An isoleucine on a surface loop, flanked by asparagines and a short strand bearing two glutamates, marks the site on this target, a cupin type-1 domain-containing protein from an Acidobacteriota bacterium. The binder is an 86-residue miniprotein. Structures and changes in binding all come from computer prediction, with no laboratory measurement.

Target sequence: MITAIVLSIPSLAQDVAKVVYVSAKQMDIDLHKLALNNIGESEINLIERTPEHTAILLRRTLPGKAEVHEHQADVWYVIDGGCDFVTGGSVIHGAPSGPGEIRGASIAGGDEHHIAKGDFIRVPAGVPHWVKKIEGKEIVYIVVKYAEK

Starting binder: MEVIEFDAREDEGNVRRFLKEARRVAKNAHVVDLILRLEKEGGRLIQVYTLWYLDPEGEPRAVVVRIPESGDPEDIKEINDFFRSV

Predicted structure:
Amino acid sequence: MITAIVLSIPSLAQDVAKVVYVSAKQMDIDLHKLALNNIGESEINLIERTPEHTAILLRRTLPGKAEVHEHQADVWYVIDGGCDFVTGGSVIHGAPSGPGEIRGASIAGGDEHHIAKGDFIRVPAGVPHWVKKIEGKEIVYIVVKYAEK
Amino acid sequence: MEVIEFDAREDEGNVRRFLKEARRVAKNAHVVDLILRLEKEGGRLIQVYTLWYLDPEGEPRAVVVRIPESGDPEDIKEINDFFRSV
Repeated sequence: MITAIVLSIPSLAQDVAKVVYVSAKQMDIDLHKLALNNIGESEINLIERTPEHTAILLRRTLPGKAEVHEHQADVWYVIDGGCDFVTGGSVIHGAPSGPGEIRGASIAGGDEHHIAKGDFIRVPAGVPHWVKKIEGKEIVYIVVKYAEK
Repeated sequence: MEVIEFDAREDEGNVRRFLKEARRVAKNAHVVDLILRLEKEGGRLIQVYTLWYLDPEGEPRAVVVRIPESGDPEDIKEINDFFRSV
């Protein structure tokens, strides 16, 4: 009988690429919890945050700050409500708020979009965006963020 | 970058320590942003309050508190009241 010497090859770890499913009912429960904290912006991750991507359920009841994500693109899908949403232009009184993150008071110039339930918008990495005015009581949306450039 | 973190899961008194530090920051520094995130850790929701500010040299810093979903409602109310006042 021939005994083969097998070098221990690192087995491909069974990388657990897990499917994430969040039912509409569960999202409603999470949105209710977000509404208990009335601070103008609240959010919960739908998928675990990694350097490559995340997905977030977001609720806003007040105008936001102008934001720039230097290394991430944003894809927005509006679940309910709406807002006046500005993209591009120049951030007024911008300041860093974390690695690769800028926040500011407003945007001068740029393109204004009226986004509402069912709408989709993609903001490339490095492009400013700003929730300038909430239509009605709130806007609820999913944002997928992913590394770009 | 310096982040000062408090974890109320380790010690409920950490909400008080967070509030003390956050109030000191709001009196003495330029507050950039106030954020609530609900994060999932091991299937449980954690309330994460972050105050972003600029130090005297203009560098971003943060004060953070993590609170279990079952955290004391009076603590949550006090944090929300503080955040609204800033």

That isoleucine is the target's I39, touched by the binder's L36, N80 and F83. The binder's second strand runs along the target's E41 to I44 strand, while its third strand and second helix meet the target's K33 to I39 stretch. The starting design is the first running best.

Problem: In trial 1, what do K40N + N80R do?

Solution: They are predicted to impair binding. Binder K40, on the second strand, only grazes target D30, I44 and N45, while N80, on the second helix, rests against target I39. The variant has no reliable docked position. A long, charged arginine may fit poorly beside the isoleucine, but the edits are not tested apart.

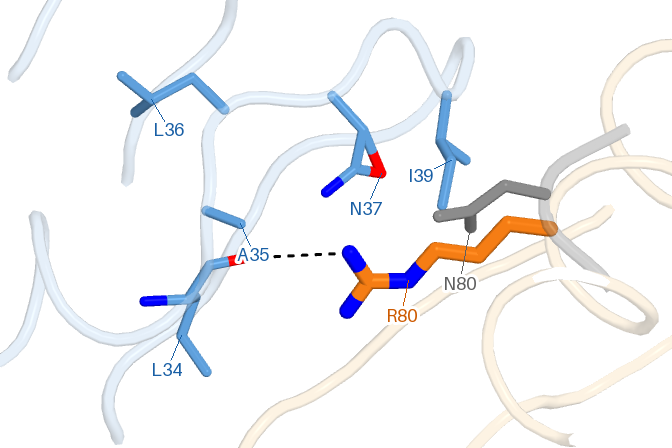
N80R near target N37 and I39, with the old side chain gray, the new one orange and target residues blue. Each close-up shows one of several predicted models, with close polar atoms joined by dashes; the text counts only contacts that most of the models share.

Problem: Trial 2 tries L36M + L38K + L45Y. Can these leucines be exchanged?

Solution: Computed binding goes down, and the model cannot place the binder with confidence. On the second strand, L36 lies against target N37, I39 and S42, and L38 against target K33, L34 and I44. Third-strand L45 also touches target K33. Lysine at 38 would put a charge on a largely nonpolar patch, one plausible cause among three.

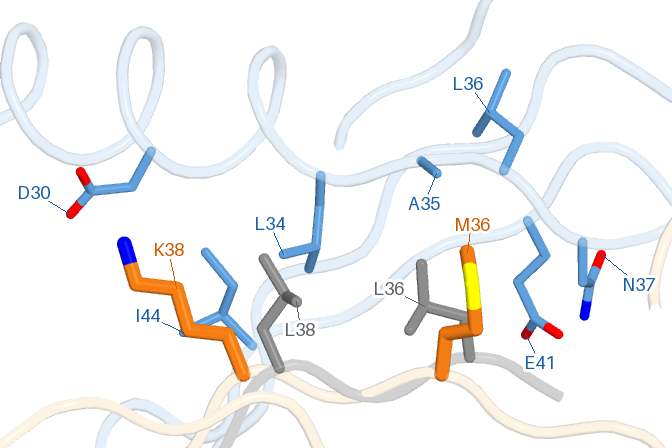
L38K and L36M near target L34, N37, E41 and I44.

Problem: How does the second strand take I35F + L36T + R37H in trial 3?

Solution: The calculation disfavors the set. Binder I35 only brushes target I39, but L36 packs against it, and R37 forms a salt bridge with target E43. No dependable pose emerges. Threonine offers less nonpolar surface and histidine is usually uncharged, so both packing and charge pairing may suffer.

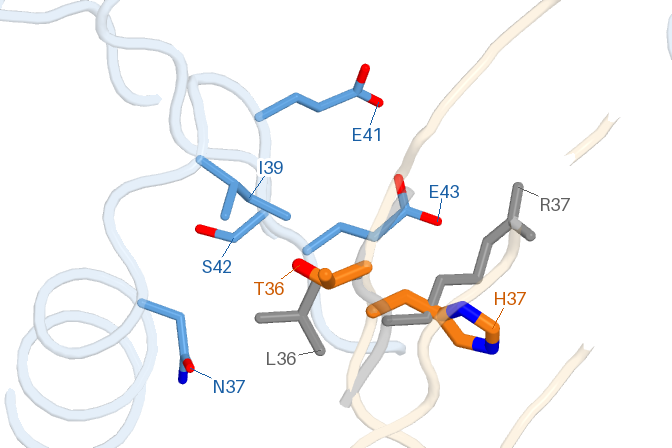
L36T and R37H, laid onto the earlier design's pose, near target I39, S42 and E43.

Problem: What follows from D33I + L38F + N80H in trial 4?

Solution: The predicted effect is negative, with the docking left uncertain. Isoleucine cannot keep the salt bridge from second-strand D33 to target R103. Phenylalanine stays nonpolar but may be too bulky for L38's place against target L34 and I44, and histidine adds a ring beside target I39. Any of these could contribute.

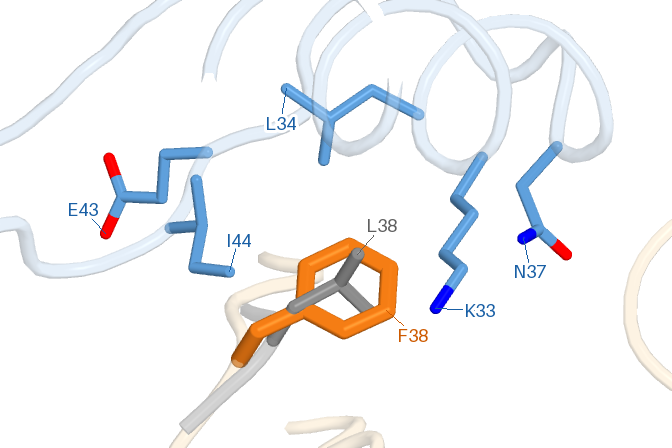
L38F, laid onto the earlier design's pose, near target K33, L34 and I44.

Problem: Trial 5 makes H30Q + K40R, both on the second strand. What changes?

Solution: Computed binding stays about the same, so the running best stands. Binder position 30 makes no lasting target contact as either residue. R40 forms a salt bridge with target D30, which K40 only grazes. A new charge pair evidently need not bring a predicted gain.

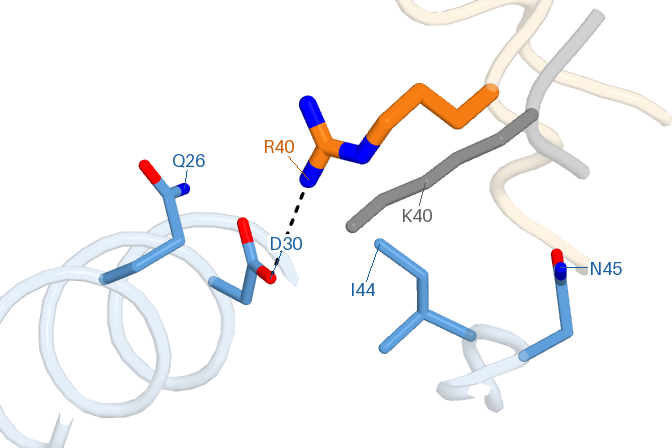
K40R near target Q26, D30, I44 and N45.

Problem: What is the effect of D33G + Y49Q in trial 6?

Solution: The pair is predicted to diminish binding, and no clear pose survives. Glycine gives up binder D33's salt bridge with target R103 and tends to destabilize strands. Third-strand Y49 hydrogen-bonds to target N37. Glutamine can form such bonds too, but perhaps lacks the reach.

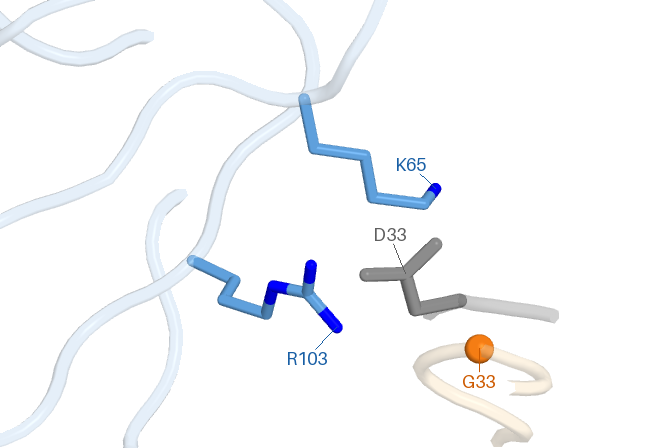
D33G near target K65 and R103.

Problem: In trial 7, how do L45S + R84M fare?

Solution: They are disfavored by the calculation. Binder L45 lies against target K33, and R84, on the second helix, hydrogen-bonds to the backbone of target N38. The variant's placement is unresolved, but serine probably offers too little packing surface, and methionine's side chain cannot donate that bond.

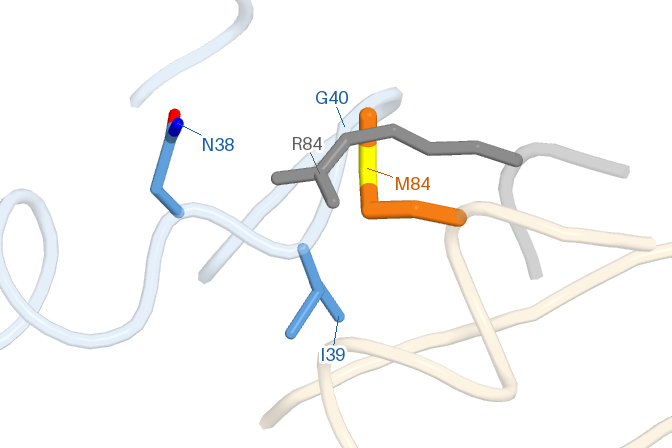
R84M near target N38, I39 and G40.

Problem: Trial 8 combines R37D + Y49L + E69M. Where does that lead?

Solution: Computed binding goes down, without a trustworthy pose. The edits remove the groups behind three polar links: binder R37 to target E43, Y49 to target N37, and loop residue E69's salt bridge to target K33. Aspartate at 37 may also repel the glutamate that arginine attracts.

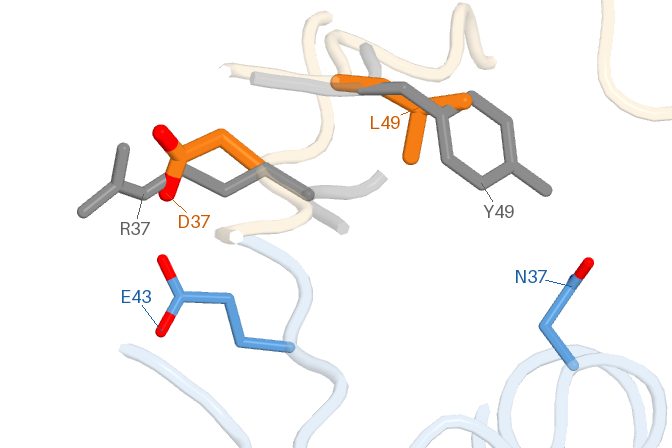
R37D and Y49L, laid onto the earlier design's pose, near target N37 and E43.

Problem: What do V32L + E69Y bring in trial 9?

Solution: The predicted effect is neutral, and neither edit is kept. Second-strand V32 rests on target R103, whereas L32 just brushes target K65. Y69 still touches target K33 but cannot form the salt bridge. Elsewhere, binder L36 gains a backbone hydrogen bond with target E41, while D33 comes near the like charge of target E67. Gains and losses may cancel.

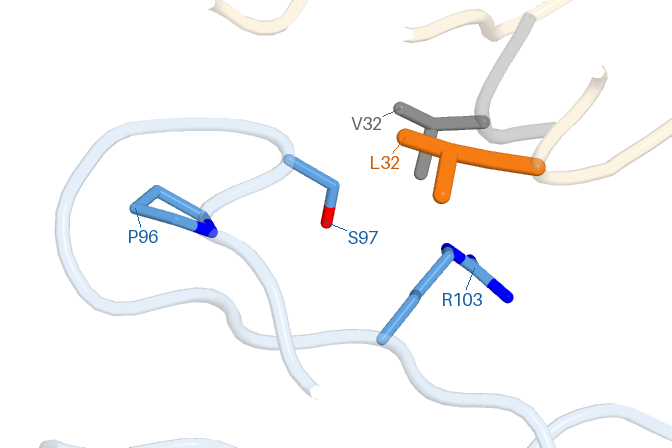
V32L near target P96, S97 and R103.

Problem: Trial 10 removes two negative charges with D33Q + E69M. What happens?

Solution: The pair is predicted to improve binding and enters the running best. Binder position 33 trades its salt bridge with target R103 for a hydrogen bond to target E41, while M69 has no persistent contact. Binder I35 now touches target E41, L36 bonds to that residue's backbone, and R84 packs on target N38, though W52 leaves target S97. Neutral glutamine may sit more easily beside an acidic strand, but its share is not isolated.

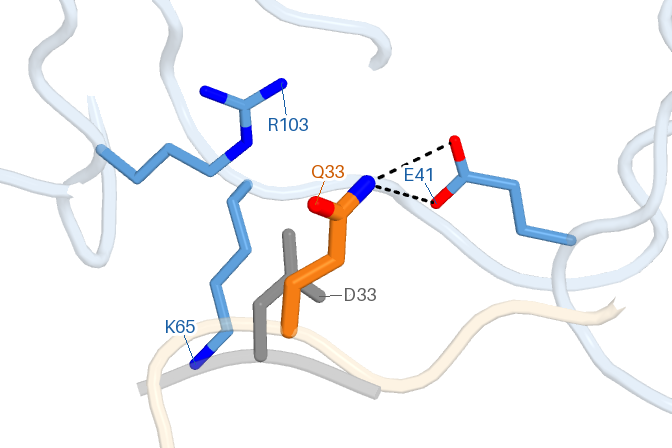
D33Q near target E41, K65 and R103.

Problem: On this new background, how do R37H + N80T fare in trial 11?

Solution: Computed binding goes down sharply, and the pose becomes uncertain. In the running best, R37 pairs with target E43, while N80 hydrogen-bonds to target N37 and touches target N38. Histidine probably weakens the charge pair, and the shorter, branched threonine may miss the hydrogen bond.

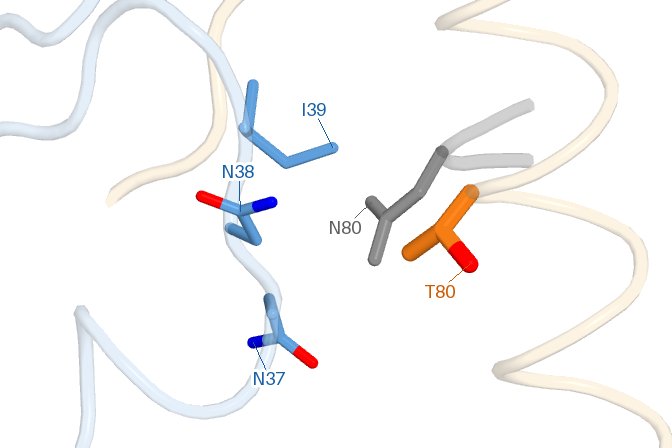
N80T near target N37, N38 and I39.

Problem: Trial 12 tests Y49F + F83I. Do these substitutions matter?

Solution: They are predicted to impair binding. Binder Y49 and second-helix F83 both lie against target I39, and Y49 also hydrogen-bonds to target N37. The model finds no convincing placement. Phenylalanine lacks the bonding hydroxyl, and isoleucine may cover target I39 less well than a ring does.

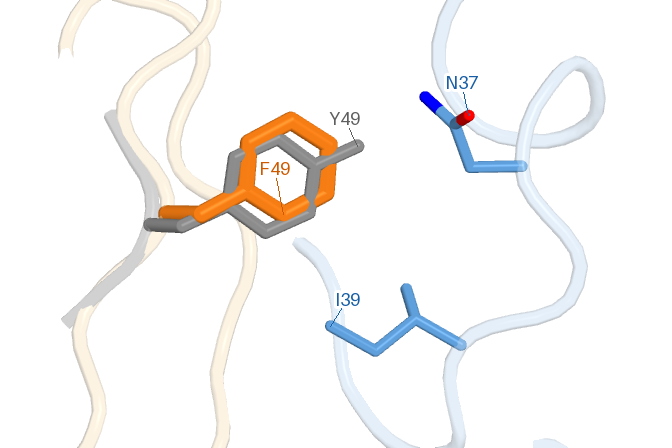
Y49F near target N37 and I39.

Problem: L38M + L45V keep both positions nonpolar in trial 13. What is the result?

Solution: The calculation strongly disfavors them and settles on no firm pose. Both binder leucines touch target K33 and I44, and L38 also meets target L34. Methionine is more flexible and valine shorter, which suggests that shape matters here as well as nonpolar character.

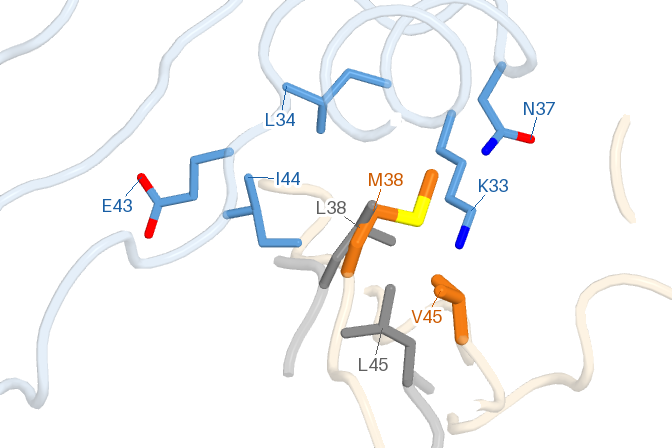
L38M and L45V near target K33, L34 and I44.

Problem: What comes of I35K + Q47F in trial 14?

Solution: They are predicted to boost binding greatly, and both join the running best. Binder K35 keeps isoleucine's packing on target E41 and E43 and adds a salt bridge to E43. On the third strand, F47 replaces a hydrogen bond to target N37 with packing against it. Binder L36 gains contact with target L34, L38 with target D30, and R84 bonds to the backbone of target N37, while L45 loses target I44. Charge matching and broader packing may both help.

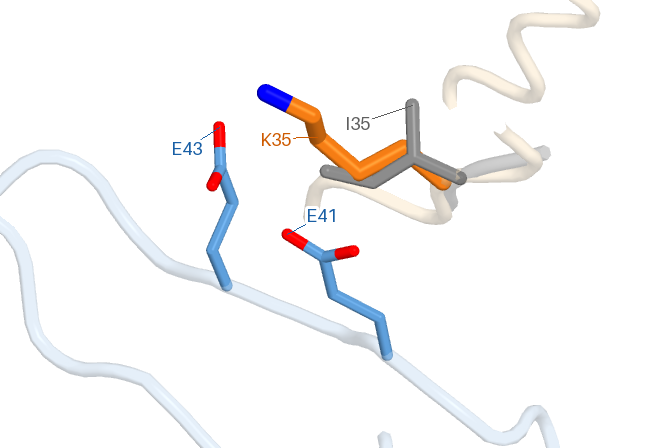
I35K near target E41 and E43.

Problem: Trial 15 shortens two side chains with L36A + L38V. How does the interface respond?

Solution: The predicted effect is strongly negative, leaving no secure pose. Between them, these binder leucines cover target L34, I39 and I44, among others, and their backbones hydrogen-bond to target E41 and E43. Smaller residues could still make those bonds, so lost side-chain packing is the likelier explanation.

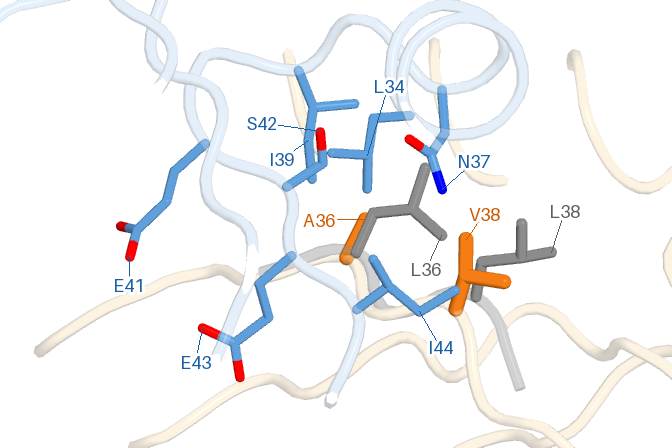
L36A and L38V near target L34, I39, E43 and I44.

Problem: What do Q33D + K35E do in trial 16?

Solution: Computed binding goes down steeply. Binder Q33 hydrogen-bonds to target E41 and R103, and K35 pairs with target E43. The variant cannot be placed reliably, plausibly because it brings two negative charges up to the target's two glutamates.

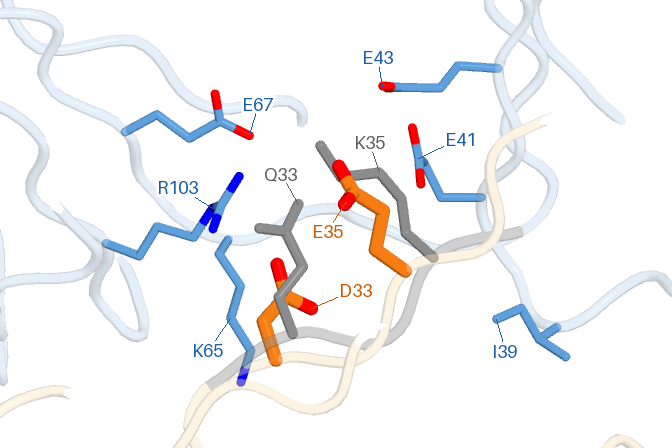
K35E and Q33D near target E41, E43 and R103.

Problem: In trial 17, what is the effect of R66L + N80W?

Solution: They are predicted to diminish binding severely, with no well-defined pose. Binder R66, on the fourth strand, has no regular target contact, whereas N80 hydrogen-bonds to target N37 and touches target I39. Tryptophan may crowd that loop, although R66L could act through the binder's own fold.

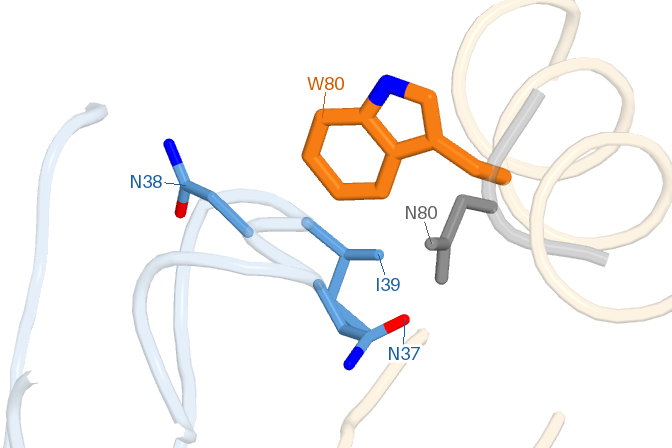
N80W near target N37, N38 and I39.

Problem: Trial 18 makes E5V + H30Q + M69E. How does it compare?

Solution: The calculation favors it, and all three edits pass into the running best. Binder positions 5, on the first strand, and 30 stay clear of the target. M69 by now touches target K33, and E69 keeps that contact while restoring the salt bridge. Binder R84 trades packing on target N38 for a bond to its backbone. The salt bridge is a plausible contributor, though trials 9 and 10 suggest it is dispensable.

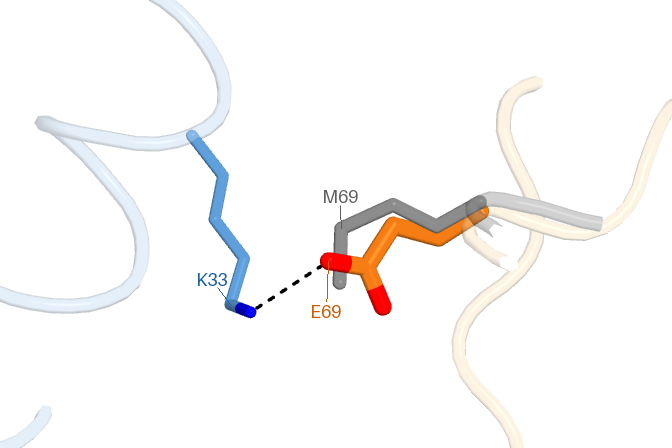
M69E near target K33.

Problem: What follows from K35L + R37L + K40R in trial 19?

Solution: The set is predicted to impair binding and is not kept. Binder L35 still touches target E41 and E43, but loses the salt bridges K35 now makes with both. L37 keeps R37's contact with target E43 and adds target I44, while R40 pairs with target D30 as K40 now does. Binder L54 loses target A95. Packing alone seems a poor substitute for positive charge along this acidic strand.

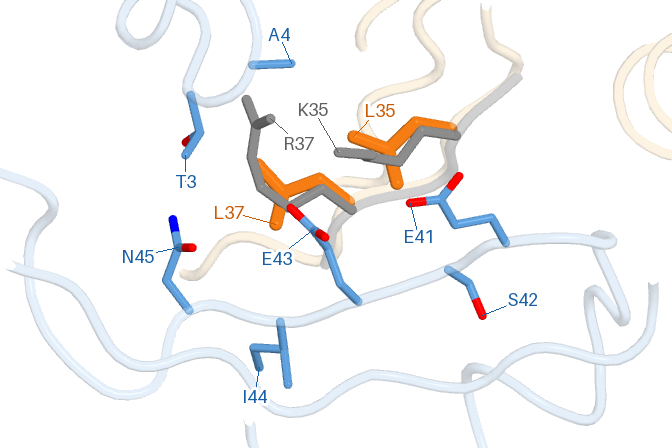
K35L and R37L near target E41, E43 and I44.

The best design overall is that of trial 18, carrying E5V + H30Q + D33Q + I35K + Q47F relative to the start. Its modelled interface is confident, and its predicted binding is far better than the starting design's.

Final binder: MEVIVFDAREDEGNVRRFLKEARRVAKNAQVVQLKLRLEKEGGRLIFVYTLWYLDPEGEPRAVVVRIPESGDPEDIKEINDFFRSV

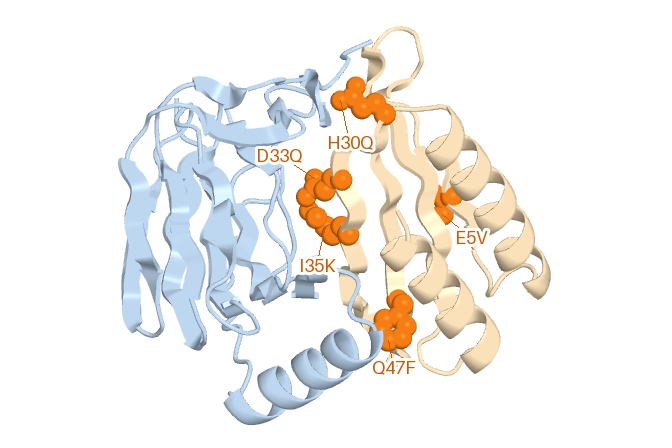
The whole final complex, with the target pale blue, the binder pale orange and the side chains that differ from the start as orange spheres.

Since every trial combines edits, the preferences at single positions are inferences. The predictions favor a binder strand whose backbone pairs with target E41 and E43, with leucines at 36 and 38 covering target L34, I39 and I44. Facing the glutamates, they favor neutral, hydrogen-bonding Q33 and positive K35 and R37. Around target N37 to I39, they favor aromatic F47, Y49 and F83, a compact amide at 80, and R84 to bond with the loop's backbone. Binder L45 and E69 suit target K33, and a positive residue at 40 suits target D30. The calculations argue against acidic residues facing the glutamates, stripping the positive charges there, resizing the interface leucines, and placing bulky side chains at binder position 80.